# Tracing mutations in a minibinder against an archaeal putative zinc protease

The target is a putative ATP-dependent zinc protease domain-containing protein from a Candidatus Woesearchaeota archaeon: MEKDTTVVGFYEDISIQGKIIRAKIDTGASTSSISAVLANSLETGPVVKRTTVVNSHGSAVRPVIKLEVEIAGKKITASFNIAIRQHLRYPILIGKNILRKGFIVDPKKRLKKSKENTIRNTEELNNSI

The starting design is a 93-residue minibinder: QDDDDNYAYIDENGKEVKVDLRKILKKLEVIEKNDKFLKEPIKETKKIIKIFKKSVSSSSSSSSSESKSILKEIVALFNIFLKMAYSLSLLKQ

The site on the target comprises a helix bearing Ala36, Val37, Ala39 and Asn40, strand segments at Ser35, Val48 to Arg50, Ser59 to Pro63 and Ile82 to Ala83, and loops at Pro46 to Val47 and Ile84 to His87. The binder's second helix initially lies against target Arg50, Ala60, Val61 and Ile84, while its third covers the target helix, Pro63, Ile82 and Ile84.

All structures and effects here are computational predictions, not measurements. Each trial makes one mutation in the incumbent, the best design so far, and is compared with it.

## Trial 1

Q: What happens when glutamate 73, in the binder's third helix, is changed to leucine?

A: The predicted effect is strongly negative, and the starting design stays. Glu73 hydrogen-bonds to target Ser35 and the backbone of Ala36, Val37 and Arg85, and also rests against Ile84. With leucine, the binder cannot be placed reliably. A bulky, branched hydrocarbon may sit poorly against these polar backbone groups, though the uncertain structure cannot confirm this.

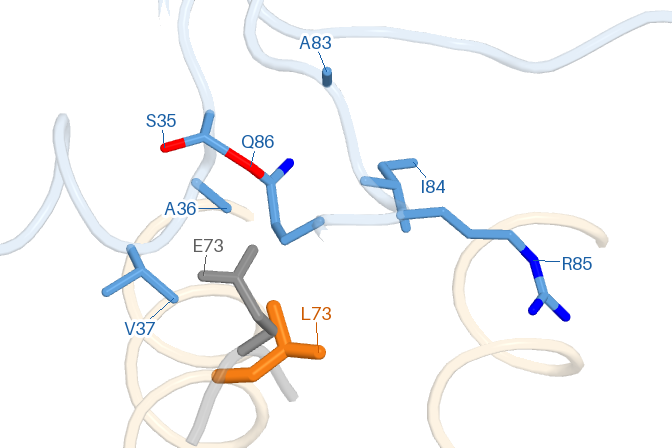
Glutamate 73 to leucine near target Ser35, Ala36, Val37 and Arg85, with the old side chain gray, the new one orange and target residues blue. Here and below, any dashes link polar atoms that lie close in one sampled model; the text counts only contacts that most of the models share.

## Trial 2

Q: How does the design respond to alanine 76 to aspartate, one turn along?

A: With a large predicted loss, so the mutation is dropped. Ala76 nestles against Ala36, Val37 and Asn40 on the target helix, whereas the mutant yields no trustworthy binding arrangement. Forcing a carboxylate into this close, largely nonpolar contact probably costs both space and hydration.

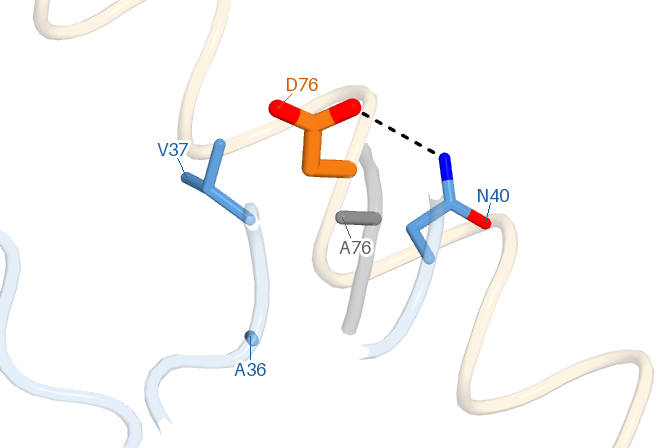
Alanine 76 to aspartate, beside target Ala36, Val37 and Asn40.

## Trial 3

Q: What does phenylalanine 37 to tryptophan do in the binder's second helix?

A: Predicted affinity falls, and Phe37 stays. Either ring lies against target Arg50, so the larger one finds no new partner. Elsewhere, binder Leu77 reaches target Ala36, but Glu73 loses its hydrogen bonds to the Ala36 and Val37 backbone. The extra bulk may disturb how the binder sits.

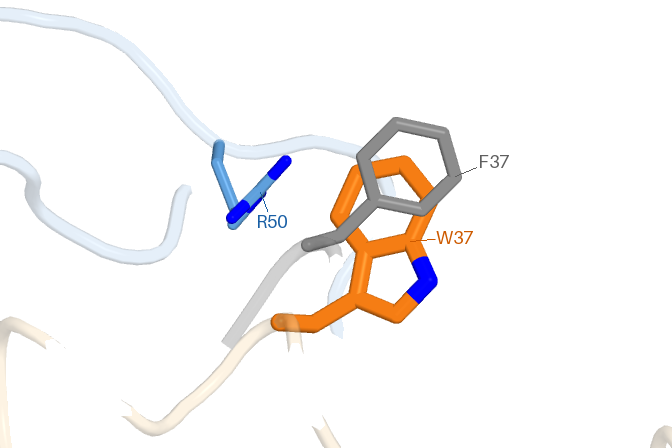
Phenylalanine 37 to tryptophan, beside target Arg50.

## Trial 4

Q: What follows from proline 41 to tryptophan, in the same helix?

A: The modelled interface deteriorates, and proline is retained. Pro41 touches target Val61, while Trp41 reaches Pro63 and Ile84 and the binder shifts. New contacts form, including a hydrogen bond from binder Asn79 to target Asn40, but Glu40 leaves target Val61 and Glu73 leaves target Ala36. The indole seems too large for the original arrangement.

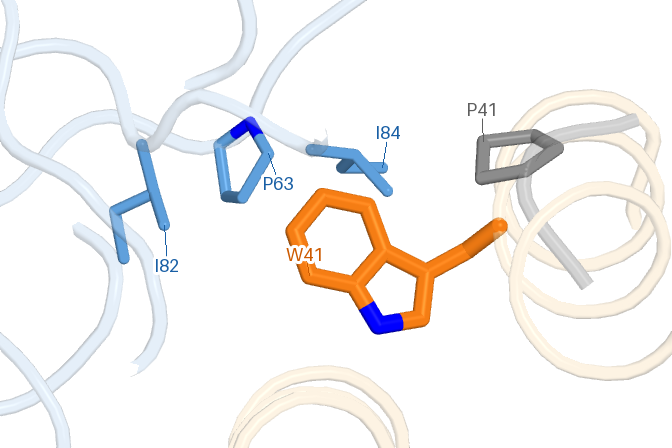
Proline 41 to tryptophan near target Pro63, Ile82 and Ile84, with the old binder laid onto the new pose.

## Trial 5

Q: How does methionine 84 to glutamine, late in the third helix, fare?

A: It is predicted to be beneficial, and this design becomes the incumbent. Met84 leans on target Pro63; Gln84 instead meets Pro46 and Val47 and hydrogen-bonds to the Val47 backbone. Binder Phe37 also gains target Val47 and Val48, and Ile80 trades target Ala36 for Ala39. Glutamine's amide can satisfy an exposed backbone group, which plausibly anchors this edge of the interface.

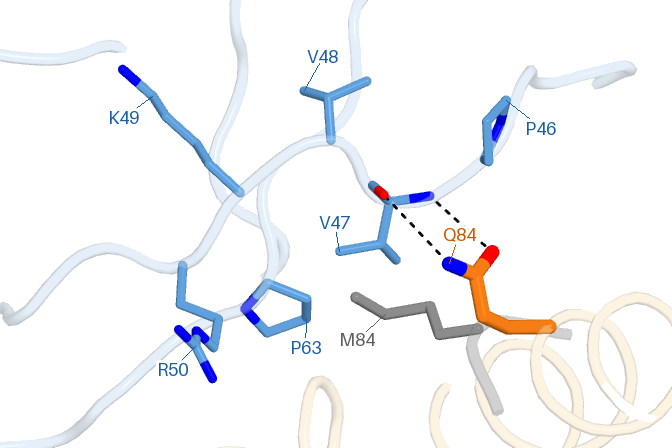
Methionine 84 to glutamine, with target Pro46, Val47 and Pro63.

## Trial 6

Q: What is the effect of lysine 83 to arginine, next door?

A: It is predicted to be neutral and is not kept. In the incumbent, Lys83 has no lasting target contact. Arginine hydrogen-bonds to the side chain and backbone of target Asn40, while binder Glu73 loses its hold on target Ser35. The two changes may offset each other.

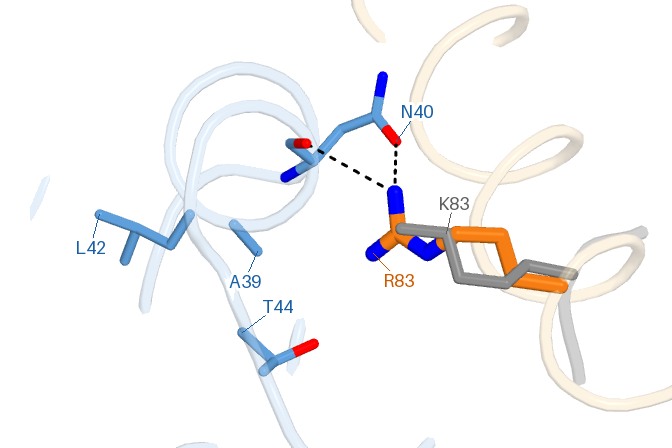
Lysine 83 to arginine, near target Ala39, Asn40, Leu42 and Thr44.

## Trial 7

Q: What about phenylalanine 37 to leucine?

A: Predicted affinity rises, and Leu37 joins Gln84 in the incumbent. Phe37 spreads over target Val47, Val48, Lys49 and Arg50, whereas leucine touches only Val47 and Lys49. A shorter list of partners does not explain a gain. Together with the tryptophan result, however, it suggests that a compact aliphatic group fits this surface more comfortably than a broad ring.

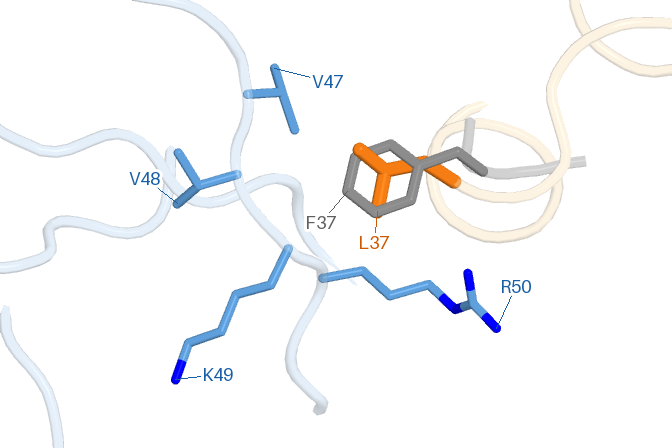
Phenylalanine 37 to leucine, beside target Val47, Val48, Lys49 and Arg50.

## Trial 8

Q: Does glutamate 44 to aspartate, in the second helix, alter the prediction?

A: The modelled interface is about as good as before, so Glu44 stays. Glutamate lies against target Ala60 and Val61. The shorter aspartate keeps Ala60 and swaps packing on Val61 for a hydrogen bond to its backbone, apparently an even exchange.

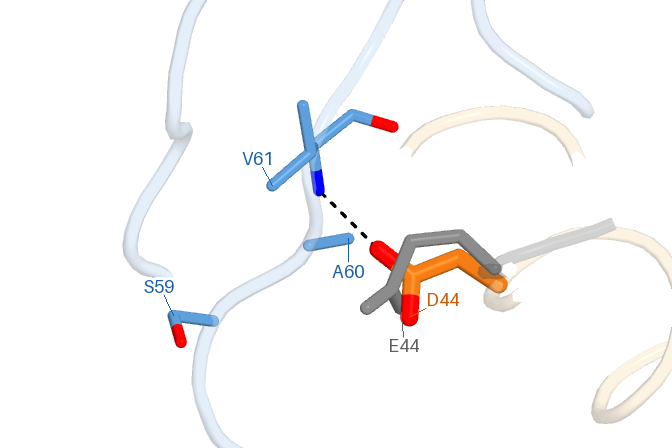
Glutamate 44 to aspartate, by target Ser59, Ala60 and Val61.

## Trial 9

Q: What comes of leucine 77 to methionine, in the third helix?

A: There is no clear predicted gain or loss, and Leu77 remains. Leucine touches target Ile84, and flexible methionine extends to Ala36, Pro63, Ile82 and Ala83 as well. Binder Ile80 regains target Ala36, but Phe81 loses target Pro63. Methionine may partly be taking over surface that a neighbour already covers.

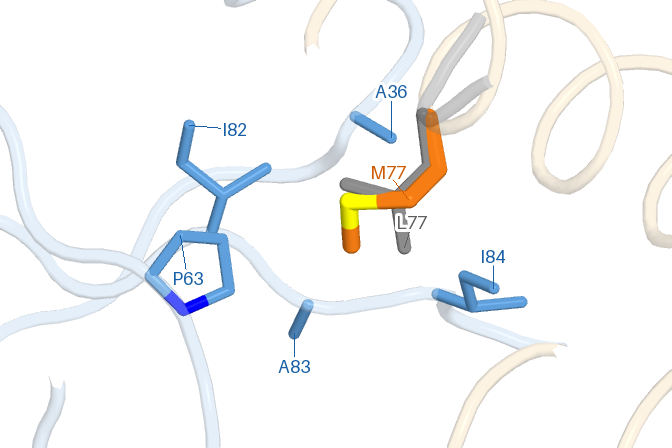
Leucine 77 to methionine, among target Ala36, Pro63, Ile82, Ala83 and Ile84.

## Trial 10

Q: How does serine 60 to glycine, in a binder loop, turn out?

A: Predicted affinity holds level, and the incumbent stands. Neither residue keeps contact with the target, so any flexibility that glycine adds seems to matter little at the interface.

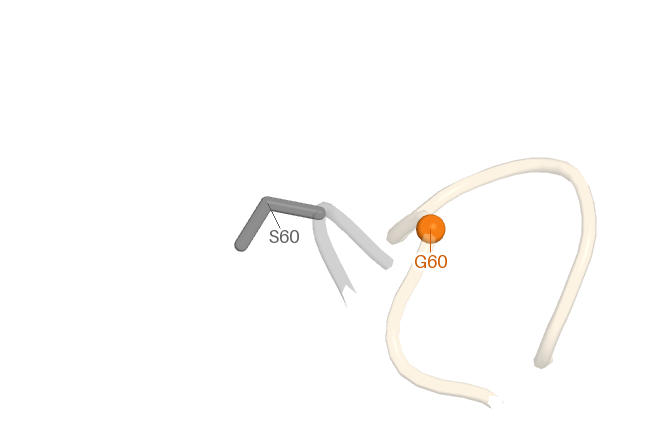
Serine 60 to glycine, with no target residue near enough to draw.

## Trial 11

Q: What happens with alanine 76 to lysine?

A: The predicted effect is negative, and Ala76 is retained. Lysine touches the same target residues, Ala36, Val37 and Asn40, and binder Lys72 gains Val37, so no missing contact accounts for the loss. Since aspartate also fares badly, the likely problem is a larger, charged group where a methyl fits closely.

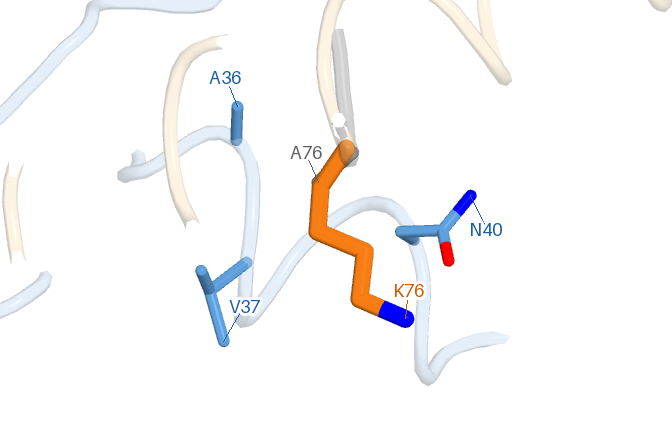
Alanine 76 to lysine, against target Ala36, Val37 and Asn40.

## Trial 12

Q: What does lysine 83 to arginine do now that the binder carries Leu37?

A: The mutation is again predicted to be neutral and is left out. Lys83 only grazes target Asn40, while arginine hydrogen-bonds to it. A bond at the rim competes with water, which may be why it adds so little.

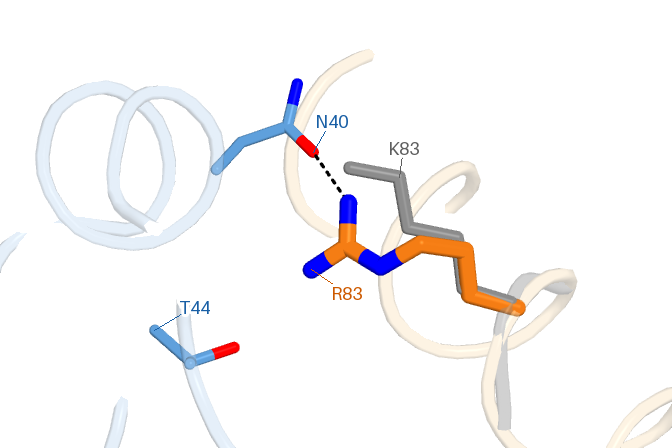
Lysine 83 to arginine, near target Asn40 and Thr44.

## Trial 13

Q: How does the second helix take glutamate 40 to aspartate?

A: Predicted affinity is essentially unchanged, and Glu40 stays. Both acids rest against target Val61. Shortening the side chain preserves its charge and its partner, so the extra reach appears unnecessary.

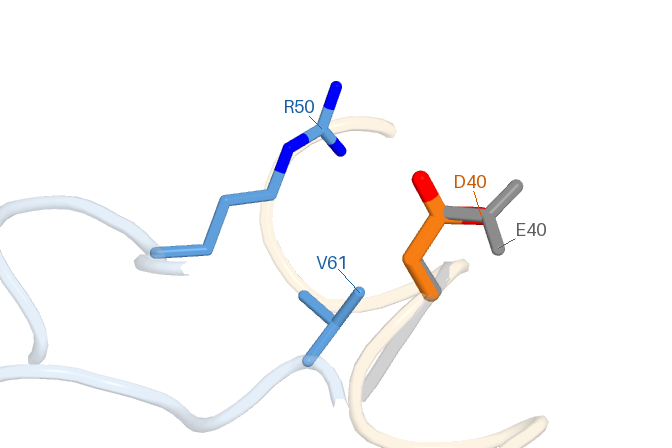
Glutamate 40 to aspartate, near target Arg50 and Val61.

## Trial 14

Q: What results from asparagine 79 to lysine, in the third helix?

A: The predicted effect is negligible, so the incumbent is unchanged. Asn79 brushes target Asn40, and the longer lysine lies more fully against it. That contact brings no hydrogen bond and is probably too peripheral to count.

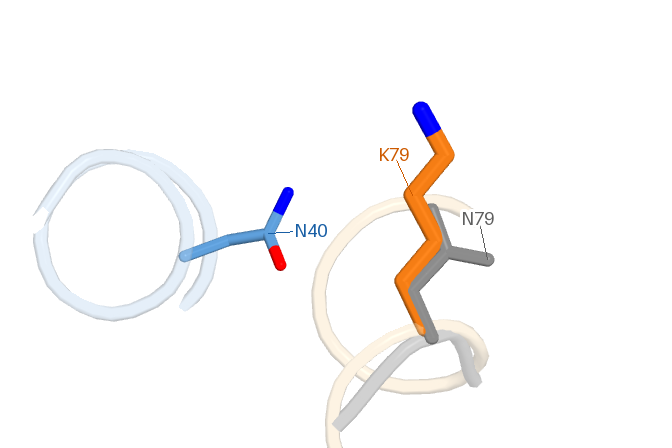
Asparagine 79 to lysine, beside target Asn40.

## Trial 15

Q: What about serine 69 to alanine, earlier in that helix?

A: It is predicted to be neutral and is not adopted. Serine skims target Arg85 and Gln86, alanine skims only Gln86, and binder Glu44 slips off target Val61. The hydroxyl apparently contributes little against this loop.

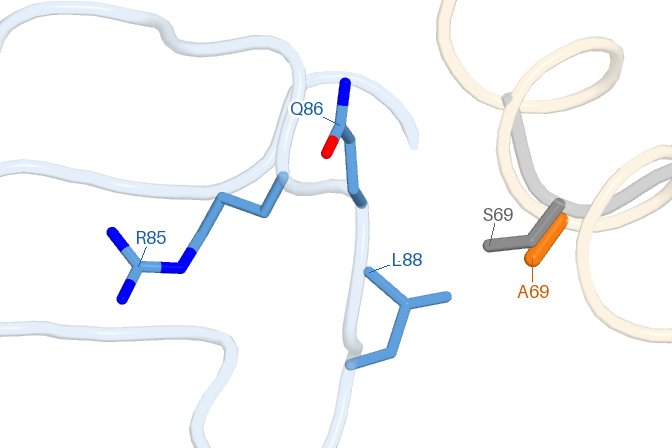
Serine 69 to alanine, near target Arg85, Gln86 and Leu88.

## Trial 16

Q: Does serine 65 to asparagine, near the start of the third helix, shift the outcome?

A: The modelled interface neither improves nor deteriorates, and Ser65 remains. Neither small polar side chain settles against the target, consistent with a position outside the binding face.

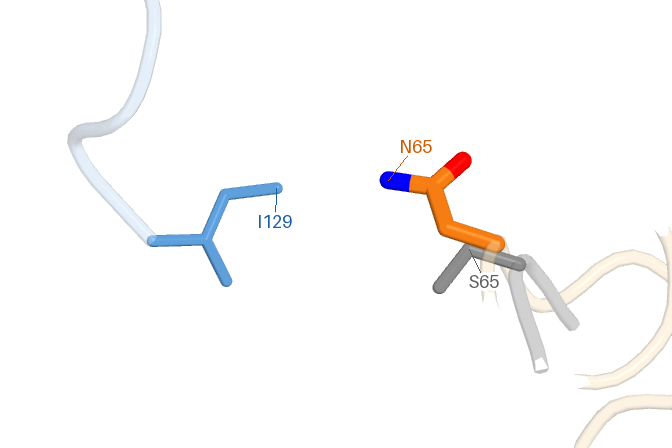
Serine 65 to asparagine, with target Ile129.

## Trial 17

Q: How does leucine 77 to phenylalanine compare with the incumbent?

A: It brings a predicted loss and is discarded. Like methionine, phenylalanine adds target Ala36, Pro63, Ile82 and Ala83 to the Ile84 contact. Here, though, binder Pro41 leaves target Arg62, and Glu73 loses its packing on target Ala36 and its bond to the Val37 backbone. A rigid ring may wedge the surfaces apart where methionine can bend.

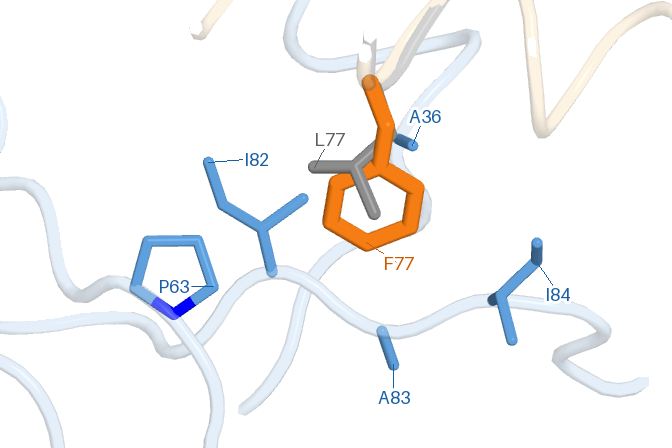
Leucine 77 to phenylalanine, among target Ala36, Pro63, Ile82, Ala83 and Ile84.

## Trial 18

Q: What does phenylalanine 81 to tyrosine do, one turn further on?

A: Predicted affinity stays about the same, and Phe81 is kept. Both rings sit on target Pro63, a common pairing for aromatic side chains. The added hydroxyl finds no hydrogen-bonding partner on the target.

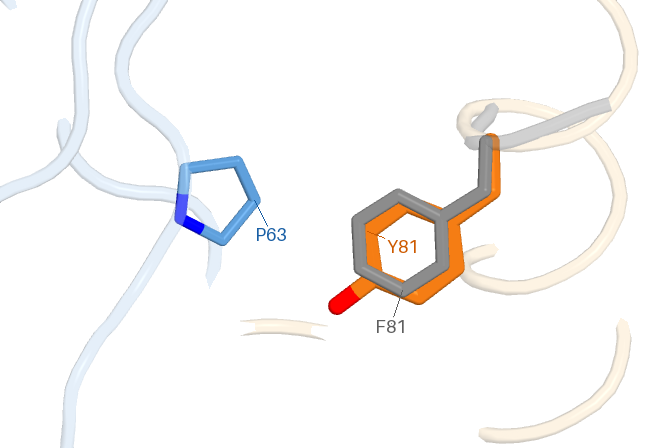
Phenylalanine 81 to tyrosine, against target Pro63.

## Trial 19

Q: What happens when glutamate 73 is changed to glycine?

A: The mutation is predicted to be neutral, and Glu73 stays. Glycine gives up the hydrogen bonds to the backbone of target Ala36, Val37 and Arg85 and makes only glancing contact with Ala36, Val37 and Ile84, while binder Leu77 gains target Ile82.

Those bonds are therefore dispensable in this design, perhaps because they only repay the cost of burying a charge. The loss with leucine may reflect unsuitable bulk more than missing bonds, although that trial precedes Gln84 and Leu37, which could make the interface more forgiving.

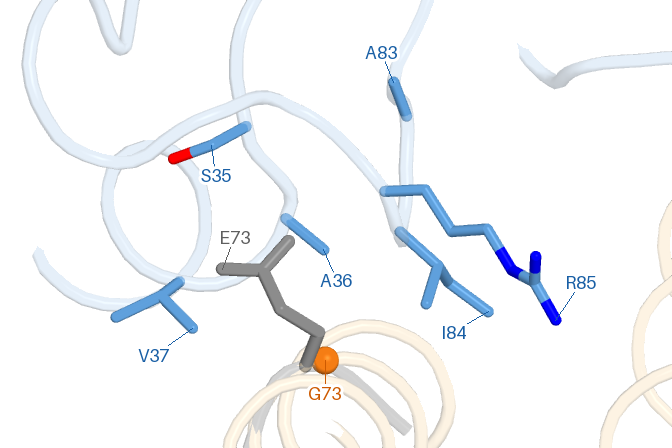
Glutamate 73 to glycine, near target Ser35, Ala36, Val37, Ile84 and Arg85.

## The final design

The best design carries methionine 84 to glutamine and phenylalanine 37 to leucine. It shows a large predicted gain over the start, and its interface is modelled with confidence.

Its sequence is: QDDDDNYAYIDENGKEVKVDLRKILKKLEVIEKNDKLLKEPIKETKKIIKIFKKSVSSSSSSSSSESKSILKEIVALFNIFLKQAYSLSLLKQ

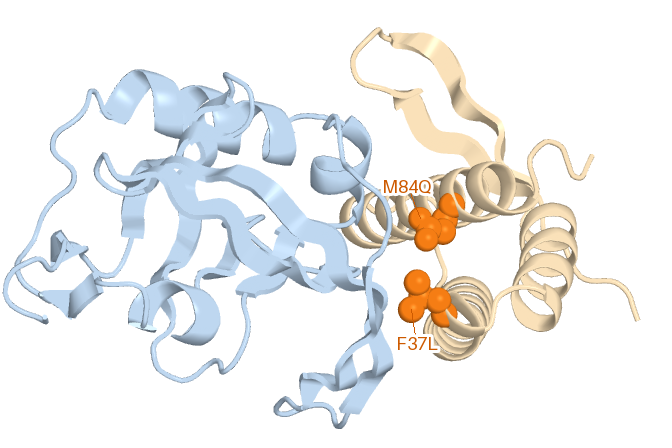
The final complex, with the target pale blue, the binder pale orange and the side chains that differ from the start as orange spheres.

## What this target wants

The predictions favor a binder that engages the target around Val47, with an amide at binder position 84 bonding to its backbone and a compact hydrophobic residue at 37 lying against it and Lys49. Leucine suits 37 better than an aromatic ring does.

In the centre, they favor a close fit without excess bulk: alanine at 76 against the target helix, proline over tryptophan at 41 by target Val61, and leucine or methionine at 77 against target Ile84. An aromatic at 81 covers target Pro63. Binder Ile48 and Ile80 add nonpolar contacts, though neither is tested. Glutamate at 73 matches the nearby target backbone, yet glycine does about as well in the final design.

The changes to avoid, by these predictions, are a charge at 76, leucine at 73, tryptophan at 37 or 41, and phenylalanine at 77. The substitutions tried at binder positions 40, 44, 60, 65, 69, 79 and 83 make little difference, and added contacts or hydrogen bonds alone are no guarantee of higher predicted affinity.